# Fitting a nanobody to lumazine synthase

The surface this nanobody covers is a helical face bordered by loops, with charged, polar and nonpolar side chains mixed across it. It belongs to 6,7-dimethyl-8-ribityllumazine synthase from Peronosporaceae, an enzyme of riboflavin biosynthesis.

Target sequence: MPGEIKQHALDALSSRKTDGKGLRVAIVHAKWNAEVVNSLVSAAKTELLRAGVAERDVVVADVSGAYELPYAASRLISSQKLDAVICVGTLIKGDTMHFEYICEAVSQGIMRVQLDTGVPVLFGVLTVLNEQQAKDRAGLSDKGHNHGTEWAQTAVEMARLREATLKGGCPMRPHEQLPYHSLTSCPFFTVSTWLHIATLGALGFVAASVAKKLA

Starting nanobody: QVQLQESGGGLVQAGGSLRLSCAKSGRTSKIVTMGWFRQAPGKEREFVAAIFWKGGSTNYADSVKGRFTILRDKGMNTAYLQMNSLEPEDTAVYYCAADIVLKGRNGVDRFWGQGTQVTVSS

This is the structural model for those sequences.
């Protein structure tokens, strides 16, 4: 088996995974914690443009709060051709258990939408203990980091991974051909995970799934 | 009602310097990010630099790092792009861009300036 062919293909994918030309990407963001969220969205949009995504191909939509992000992502994917979605929100721990329930629901919901549709959906939701942590991660303090930039970089990378693996052998585009209610490997992984002490079948399934995504 | 007023372009010899400015008008809006993109003839518009307004952090394209510096004056709602060690490859129309929150709206809207020609002769 010629290793040169594999190395050349990997080199080509590596250079394309920073190239956003021709991609259509949605940013859906919550309205709560607006100062933080607006800064994250601005950074993500700026980075998509830097990567070469055309401004007309950056779709921006808002929702009331983080809980609505998975539904909105699912609806945007169903209603148009998207190469990735970035869900943006900020959850700050409060006086009740509401924070933990929402974080779990949003995190699992976003993962489900991604795996069910085959369209990358980035978990751009800060889950922090206080407002200062949110500001530090959103470029609102002199510490200078803004996670929105990295989420946009990851969105481009994942969109290119999806593109490459569709060309490699699957004629079906996941978001165009998978039924919204179809059972996917996600339900099987979820069942196996909470029954985690009996993991033998899951190991074989994971290996096959990774091989398919890389082909 | 938001407008971006650009200035500072022109012709300069290689190795020279220029300083672009971009001022936002309008009192009922807040800047989230300001920056510049540029477009050379026959090429796609490309990112140059951005500054995140409140925290002051900056981001630069690799091709301009170390030569260009973006700065802000919050009181004047103005960003500046100091361009040093200019090369003929820097010749382009430079467009100011800003992400702005309009009063009474959620989220950011992107605004563009009209563009300023920068020409670097050898």
């Amino acid at each position: 088996m010629p290793g040169e062919i594999k190395q050349h293909a990997l080199d080509a994918l590596s250079s394309r995974k920073t190239d956003g030309k021709g991609l259509r990407v949605a940013i859906v963001h919550a309205k709560w914690n607006a100062e933080v969220v607006n800064s994250l969205v601005s950074a993500a949009k700026t980075e998509l443009l830097r990567a070469g995504v055309a401004e007309r191909d950056v779709v921006v939509a808002d929702v009331s709060g983080a809980y609505e992000l998975p539904y909105a992502a699912s609806r945007l994917i169903s209603s148009q051709k998207l190469d990735a979605v970035i869900c943006v929100g900020t959850l700050i721990k409060g006086d009740t258990m509401h924070f933990e329930y929402i974080c779990e629901a949003v995190s699992q919901g976003i993962m489900r939408v991604q795996l069910d549709t085959g369209v990358p959906v980035l978990f751009g939701v800060l889950t922090v203990l206080n407002e200062q942590q949110a500001k530090d991660r959103a470029g609102l303090s002199d510490k200078g980091h803004n996670h929105g930039t990295e989420w946009a970089q990851t969105a481009v990378e994942m969109a290119r991974l999806r593109e490459a693996t569709l060309k490699g052998g699957c004629p079906m585009r996941p978001h165009e051909q998978l039924p919204y209610h179809s059972l996917t490997s996600c339900p099987f992984f979820t069942v196996s995970t909470w029954l985690h002490i009996a993991t033998l079948g899951a190991l074989g399934f994971v290996a096959a799934s990774v091989a398919k995504k890389l082909a | 009602q938001v407008q971006l007023q650009e200035s500072g372009g022109g012709l300069v010899q290689a190795g020279g310097s220029l300083r672009l400015s971009c001022a936002k008008s309008g009192r009922t809006s807040k800047i989230v990010t300001m920056g510049w993109f540029r477009q050379a003839p026959g090429k796609e518009r490309e990112f140059v630099a951005a500054i995140f307004w409140k925290g002051g952090s900056t981001n630069y394209a690799d091709s301009v790092k170390g030569r260009f510096t973006i700065l802000r004056d919050k009181g004047m709602n103005t960003a500046y792009l100091q361009m040093n060690s200019l090369e003929p490859e820097d010749t382009a129309v430079y467009y100011c861009a800003a992400d702005i929150v309009l009063k009474g709206r959620n989220g950011v809207d992107r605004f563009w300036g009209q563009g300023t020609q920068v020409t670097v002769s050898s």

All structures and binding outcomes here are computed predictions, not measurements. Residues are numbered sequentially along each chain, not by an antibody scheme. Each round edits the baseline, the best binder so far.

## Round 1

Does the variant with F52L in CDR2 and G107T in CDR3 gain or lose affinity? It loses a great deal, by prediction.

Leucine keeps phenylalanine's contact with target A43 and adds N146. Threonine meets target H29 and D62, but glycine's backbone hydrogen bond to target N38 disappears. That lost bond may matter, though neither edit is tested alone. Both are dropped.

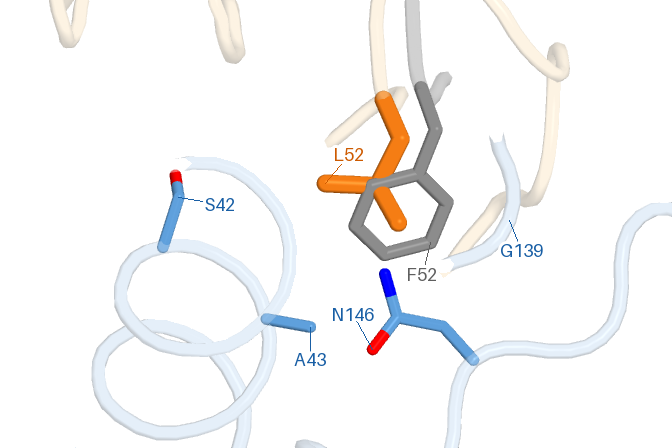
F52L beside target S42, A43, G139 and N146, with the old side chain gray, the new one orange and the target's residues blue. Only one of the repeated predictions is pictured each time, with dashes for its possible hydrogen bonds; the text goes by what most predictions agree on, which may be fewer bonds.

## Round 2

If we introduce D99H in CDR3, does binding go down? Yes, predicted binding drops sharply.

Histidine preserves aspartate's hydrogen bond to target S42 and also touches K45, so the contacts alone do not explain the drop. A small, negative side chain may suit the neighborhood of that lysine better. D99 stays.

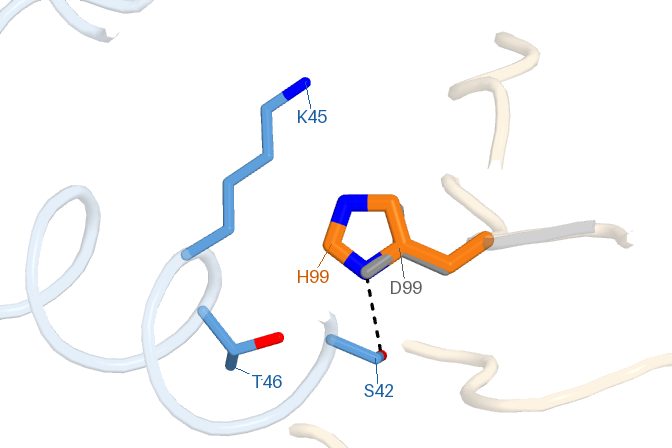
D99H near target S42, K45 and T46.

## Round 3

Relative to the baseline, would D99Y be expected to raise or lower binding? Lower it, and by a wide margin.

The model cannot place this variant with confidence, so its contacts are unknown. Like histidine, tyrosine adds bulk and removes the charge beside target S42, and either change could be responsible. The baseline stands.

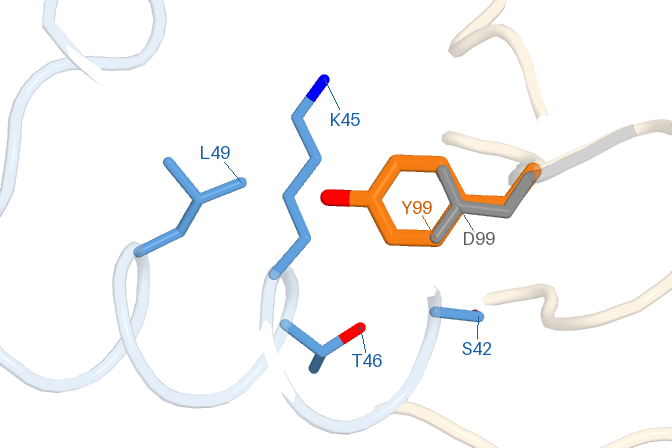
D99Y with target S42, K45, T46 and L49.

## Round 4

Do V108W and R110Q, both in CDR3, add affinity or cost it? They cost much of the predicted affinity.

Valine touches target N38, whereas tryptophan hydrogen-bonds to its backbone and spreads across V41, S42 and K45. Glutamine trades arginine's hydrogen bond to target T46 for one to K45. Framework contacts appear, but binder V32, D99 and V101 lose contact along the helix. The large ring may displace its neighbors, though the edits cannot be separated. Neither is kept.

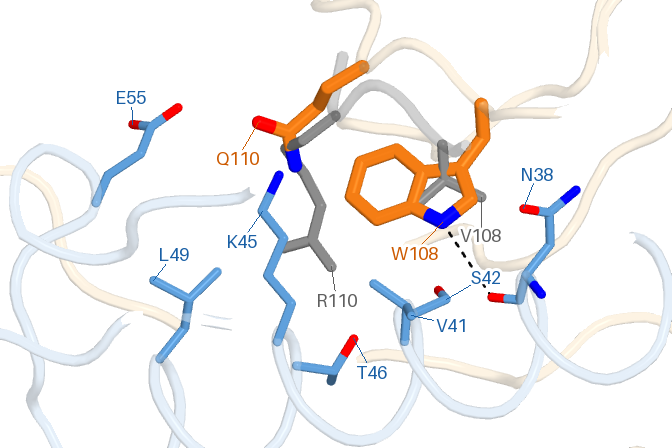
V108W and R110Q along target N38, V41, S42, K45 and T46.

## Round 5

If we introduce F52Q and S57A in CDR2, does binding go down? No, it goes up in the model.

Glutamine leaves target A43, where phenylalanine rests, and hydrogen-bonds to N146. Alanine still touches target G144 but lacks serine's hydrogen bond to that backbone. A polar amide plausibly suits this loop edge, although the credit belongs to the pair. Both edits enter the baseline.

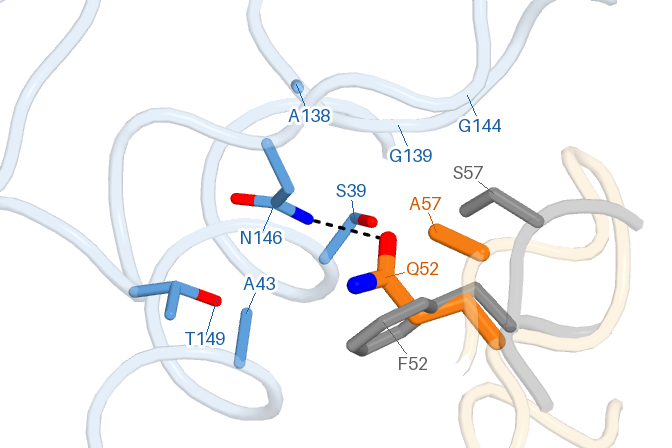
F52Q and S57A near target A43, G144 and N146.

## Round 6

Would V108I be expected to raise or lower binding? Raise it, most likely.

Isoleucine retains valine's contact with target N38 and extends to S42, one helical turn along. Its extra carbon probably fills a little space without disturbing its neighbors. The gain comes even though binder R110 now lies near the similarly charged target K45. V108I is carried forward.

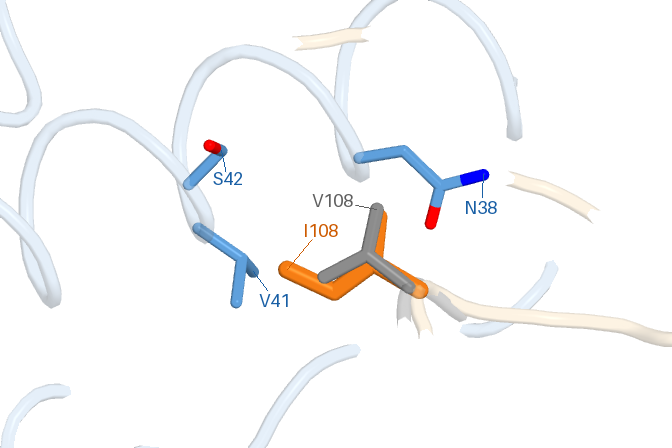
V108I against target N38, V41 and S42.

## Round 7

Does the variant with K54H in CDR2 and N106A in CDR3 gain or lose affinity? Neither, as predicted affinity is about the same.

Histidine gives up lysine's salt bridge with target E35, stays against L140 and hydrogen-bonds to its backbone. Alanine touches target K31 just as asparagine does. Either the changes offset each other or these side chains matter little. The baseline is unchanged.

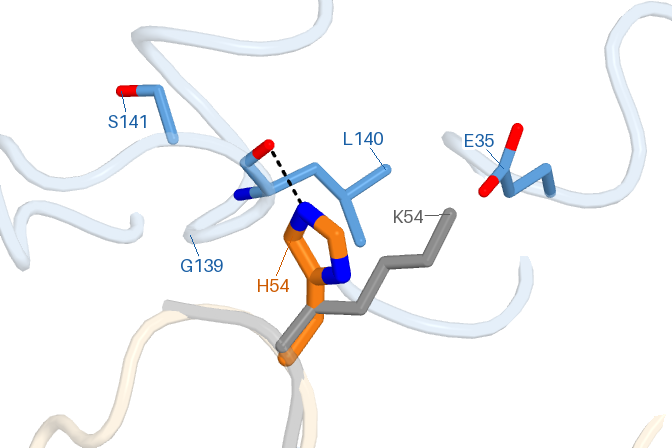
K54H beside target E35, G139, L140 and S141.

## Round 8

If we introduce D99S, does binding go down? Yes, the computed loss is severe.

Aspartate hydrogen-bonds to target S42, while the serine variant finds no reliable placement. Because serine is small, bulk cannot explain every loss here. All the replacements lack the carboxylate, which suggests that its charge and geometry are what count. D99 remains.

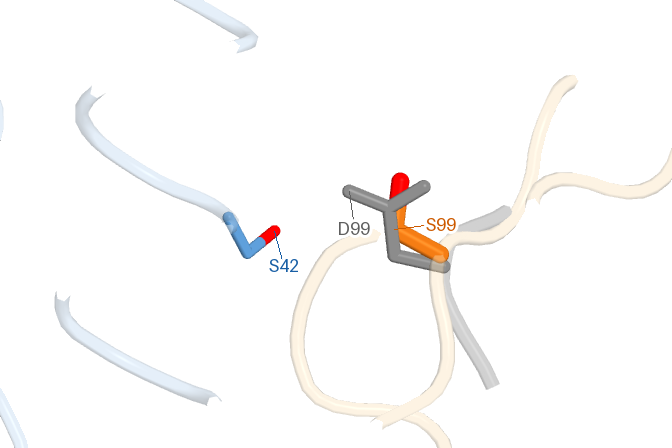
D99S beside target S42, with the variant laid onto the earlier design's pose.

## Round 9

Would N106G with R110L be expected to raise or lower binding? Neither, as it would likely stay about level.

Glycine loses asparagine's contact with target K31 and only grazes A34 and N38. In this baseline, arginine forms a salt bridge with target E55 but sits near the positive K45. Leucine removes both interactions, merely brushing K45, and binder D99 now pairs with that lysine. The gains and losses may cancel, and neither edit is adopted.

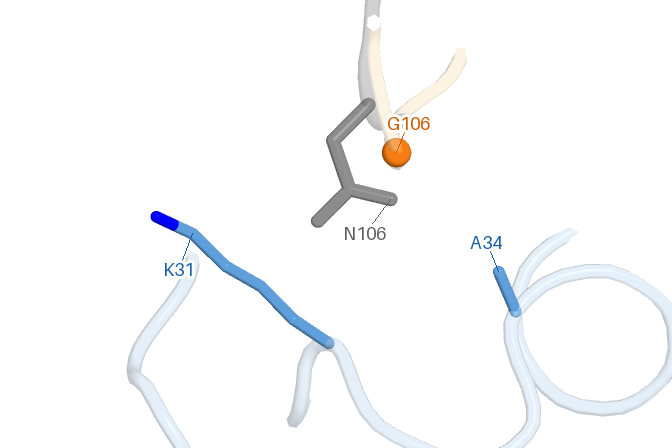
N106G near target K31 and A34.

## Round 10

Does the R110T variant gain or lose affinity? It gains predicted affinity.

Threonine replaces arginine's repulsion from target K45 with a hydrogen bond, and binder D99 forms a salt bridge with the same lysine. Arginine's bridge to target E55 goes, but binder framework residue R45 supplies one instead. Binder A57 loses touch with target G144.

A short, neutral, polar side chain seems to suit this spot. Leucine also removes the charge, and glutamine also bonds to K45, yet neither variant improves, although each carries a second edit. R110T joins the baseline.

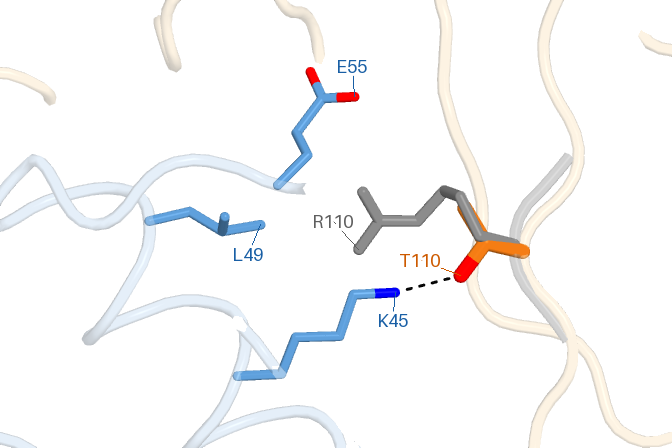
R110T near target K45, L49 and E55.

## Round 11

If we introduce I108Y, does binding go down? No, it holds roughly steady in the model.

Tyrosine covers target N38 and S42, as isoleucine does, and adds V41. Binder N106 gains hydrogen bonds, but binder V32 and D99 lose close contact with target S42, and V101 leaves N38. The ring appears to redistribute contact without a net benefit. I108 stays.

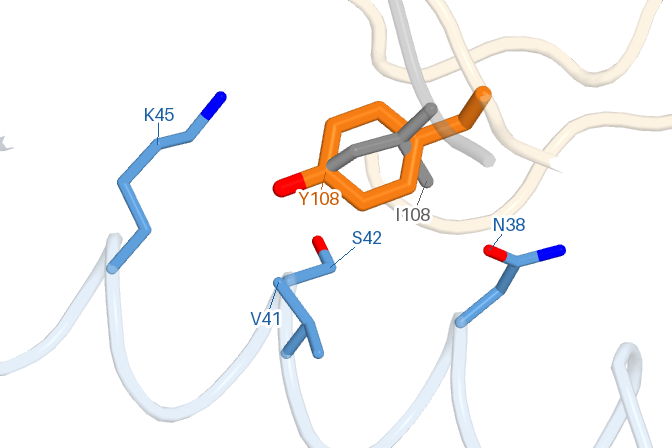
I108Y over target N38, V41, S42 and K45.

## Round 12

Would Q52G be expected to raise or lower binding? Neither, as little change is predicted.

Glycine forfeits the hydrogen bond to target N146 and makes no lasting contact. That bond therefore seems dispensable, and the gain in round 5 may owe more to removing phenylalanine or to S57A. Q52 is retained.

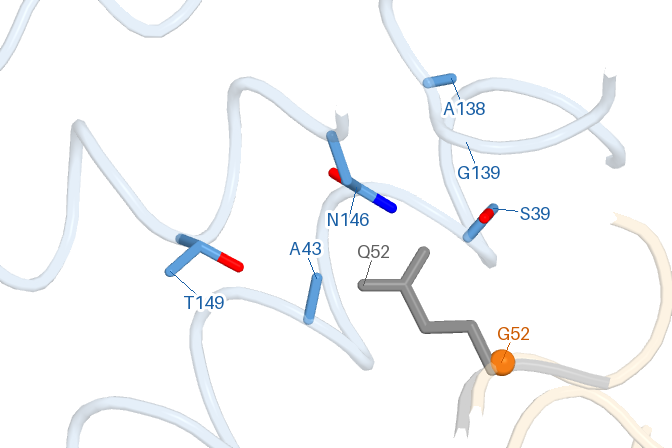
Q52G near target A43, G139 and N146.

## Round 13

Does the K54V variant gain or lose affinity? Neither, with computed affinity essentially unchanged.

Valine keeps the contact with target L140 but cannot form a salt bridge with E35. The bridge from binder E44 to target R56 also disappears. Such pairs may contribute little when water competes for their charges. The baseline keeps K54.

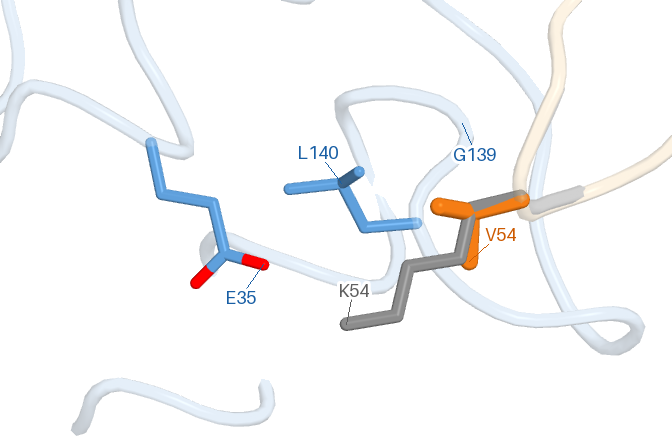
K54V beside target E35, G139 and L140.

## Round 14

If we introduce Q52R, does binding go down? Yes, predicted binding drops.

Arginine abandons target N146 and leans on A43. Binder G55 loses its backbone hydrogen bond to target G139, while binder V32 and N59 lose contact with target S39 and R50, respectively. Since glycine is tolerated, the likelier cause is a long, charged side chain unsettling its surroundings. The edit is discarded.

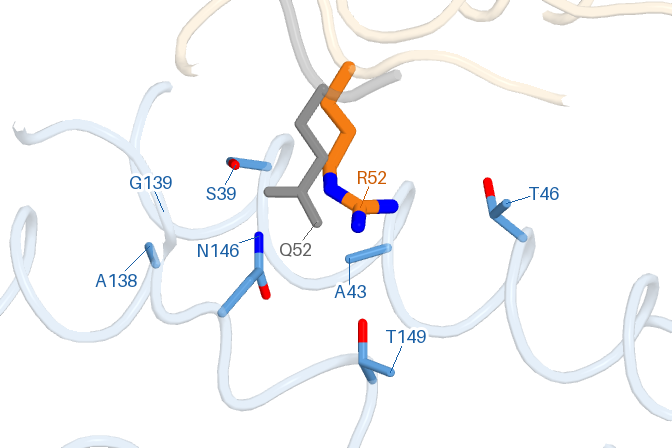
Q52R among target S39, A43, G139 and N146.

## Round 15

Would N106H be expected to raise or lower binding? Neither, as it would likely remain much the same.

Histidine rests against target K31, as asparagine does. Together with the alanine and glycine variants, this suggests a position that asks little of its side chain. N106 stays.

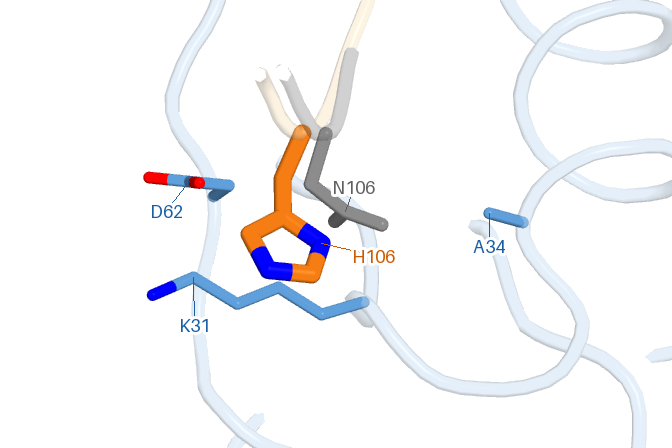
N106H near target K31, A34 and D62.

## Round 16

Does the K54L variant gain or lose affinity? Neither, according to the prediction.

Leucine gives up the salt bridge with target E35 and keeps a nonpolar contact with L140. Every residue tried here touches L140, so that contact may matter more than charge. The baseline carries on unchanged.

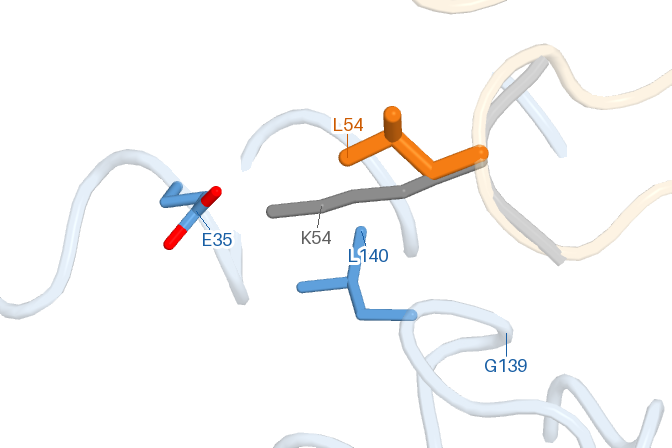
K54L beside target E35, G139 and L140.

## Round 17

If we introduce G107L, does binding go down? No, modeled binding is about level.

In this baseline, glycine only skims target H29 and N38. Leucine reaches target K31 and D62, and the backbone of binder N106 bonds to N38, while binder V32 and V101 lose their helix contacts. The exchange looks even, so the loss in round 1 does not establish a general need for glycine. G107L is not adopted.

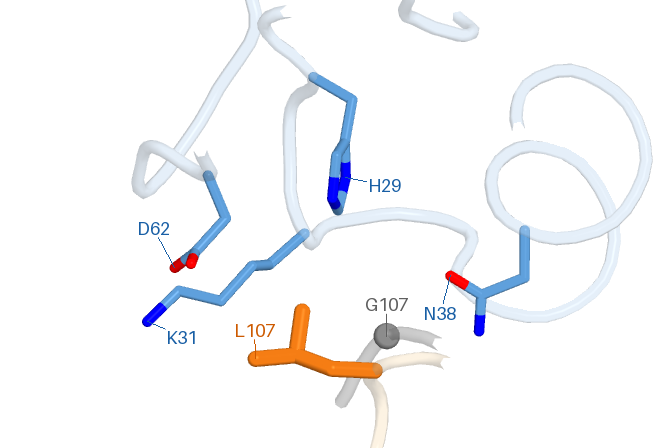
G107L among target H29, K31, N38 and D62.

## What this target wants

The best design overall carries F52Q, S57A, V108I and R110T. It is predicted to bind far better than the starting nanobody, with a confidently modeled interface.

Final nanobody: QVQLQESGGGLVQAGGSLRLSCAKSGRTSKIVTMGWFRQAPGKEREFVAAIQWKGGATNYADSVKGRFTILRDKGMNTAYLQMNSLEPEDTAVYYCAADIVLKGRNGIDTFWGQGTQVTVSS

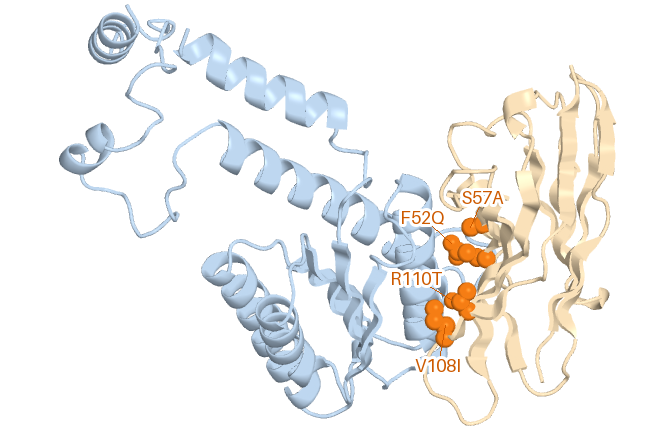
The whole final complex, with the target pale blue, the binder pale orange and the side chains that differ from the start as orange spheres.

The predictions favor a close fit along the target helix bearing N38, S42 and K45. Binder position 99 needs aspartate, which engages S42 and K45. Position 108 favors isoleucine against N38 and S42, with tyrosine roughly equal, and position 110 favors threonine, neutral and able to hydrogen-bond to K45.

Binder V32, T33 and V101 also line this helix, while framework residues F37, F47 and W112 cover the target around T46, L49, R50 and E55. These positions are never edited, so their preferences remain untested.

In CDR2, the predictions favor glutamine or glycine at 52, in designs carrying alanine at 57. Position 54 accepts varied side chains that touch target L140, and CDR3 position 106 is similarly permissive.

The predictions argue against replacing D99, placing arginine at 52 or keeping a positive charge at 110, and against the pairs F52L with G107T and V108W with R110Q. Added bulk that wins contacts at its neighbors' expense brings no predicted benefit.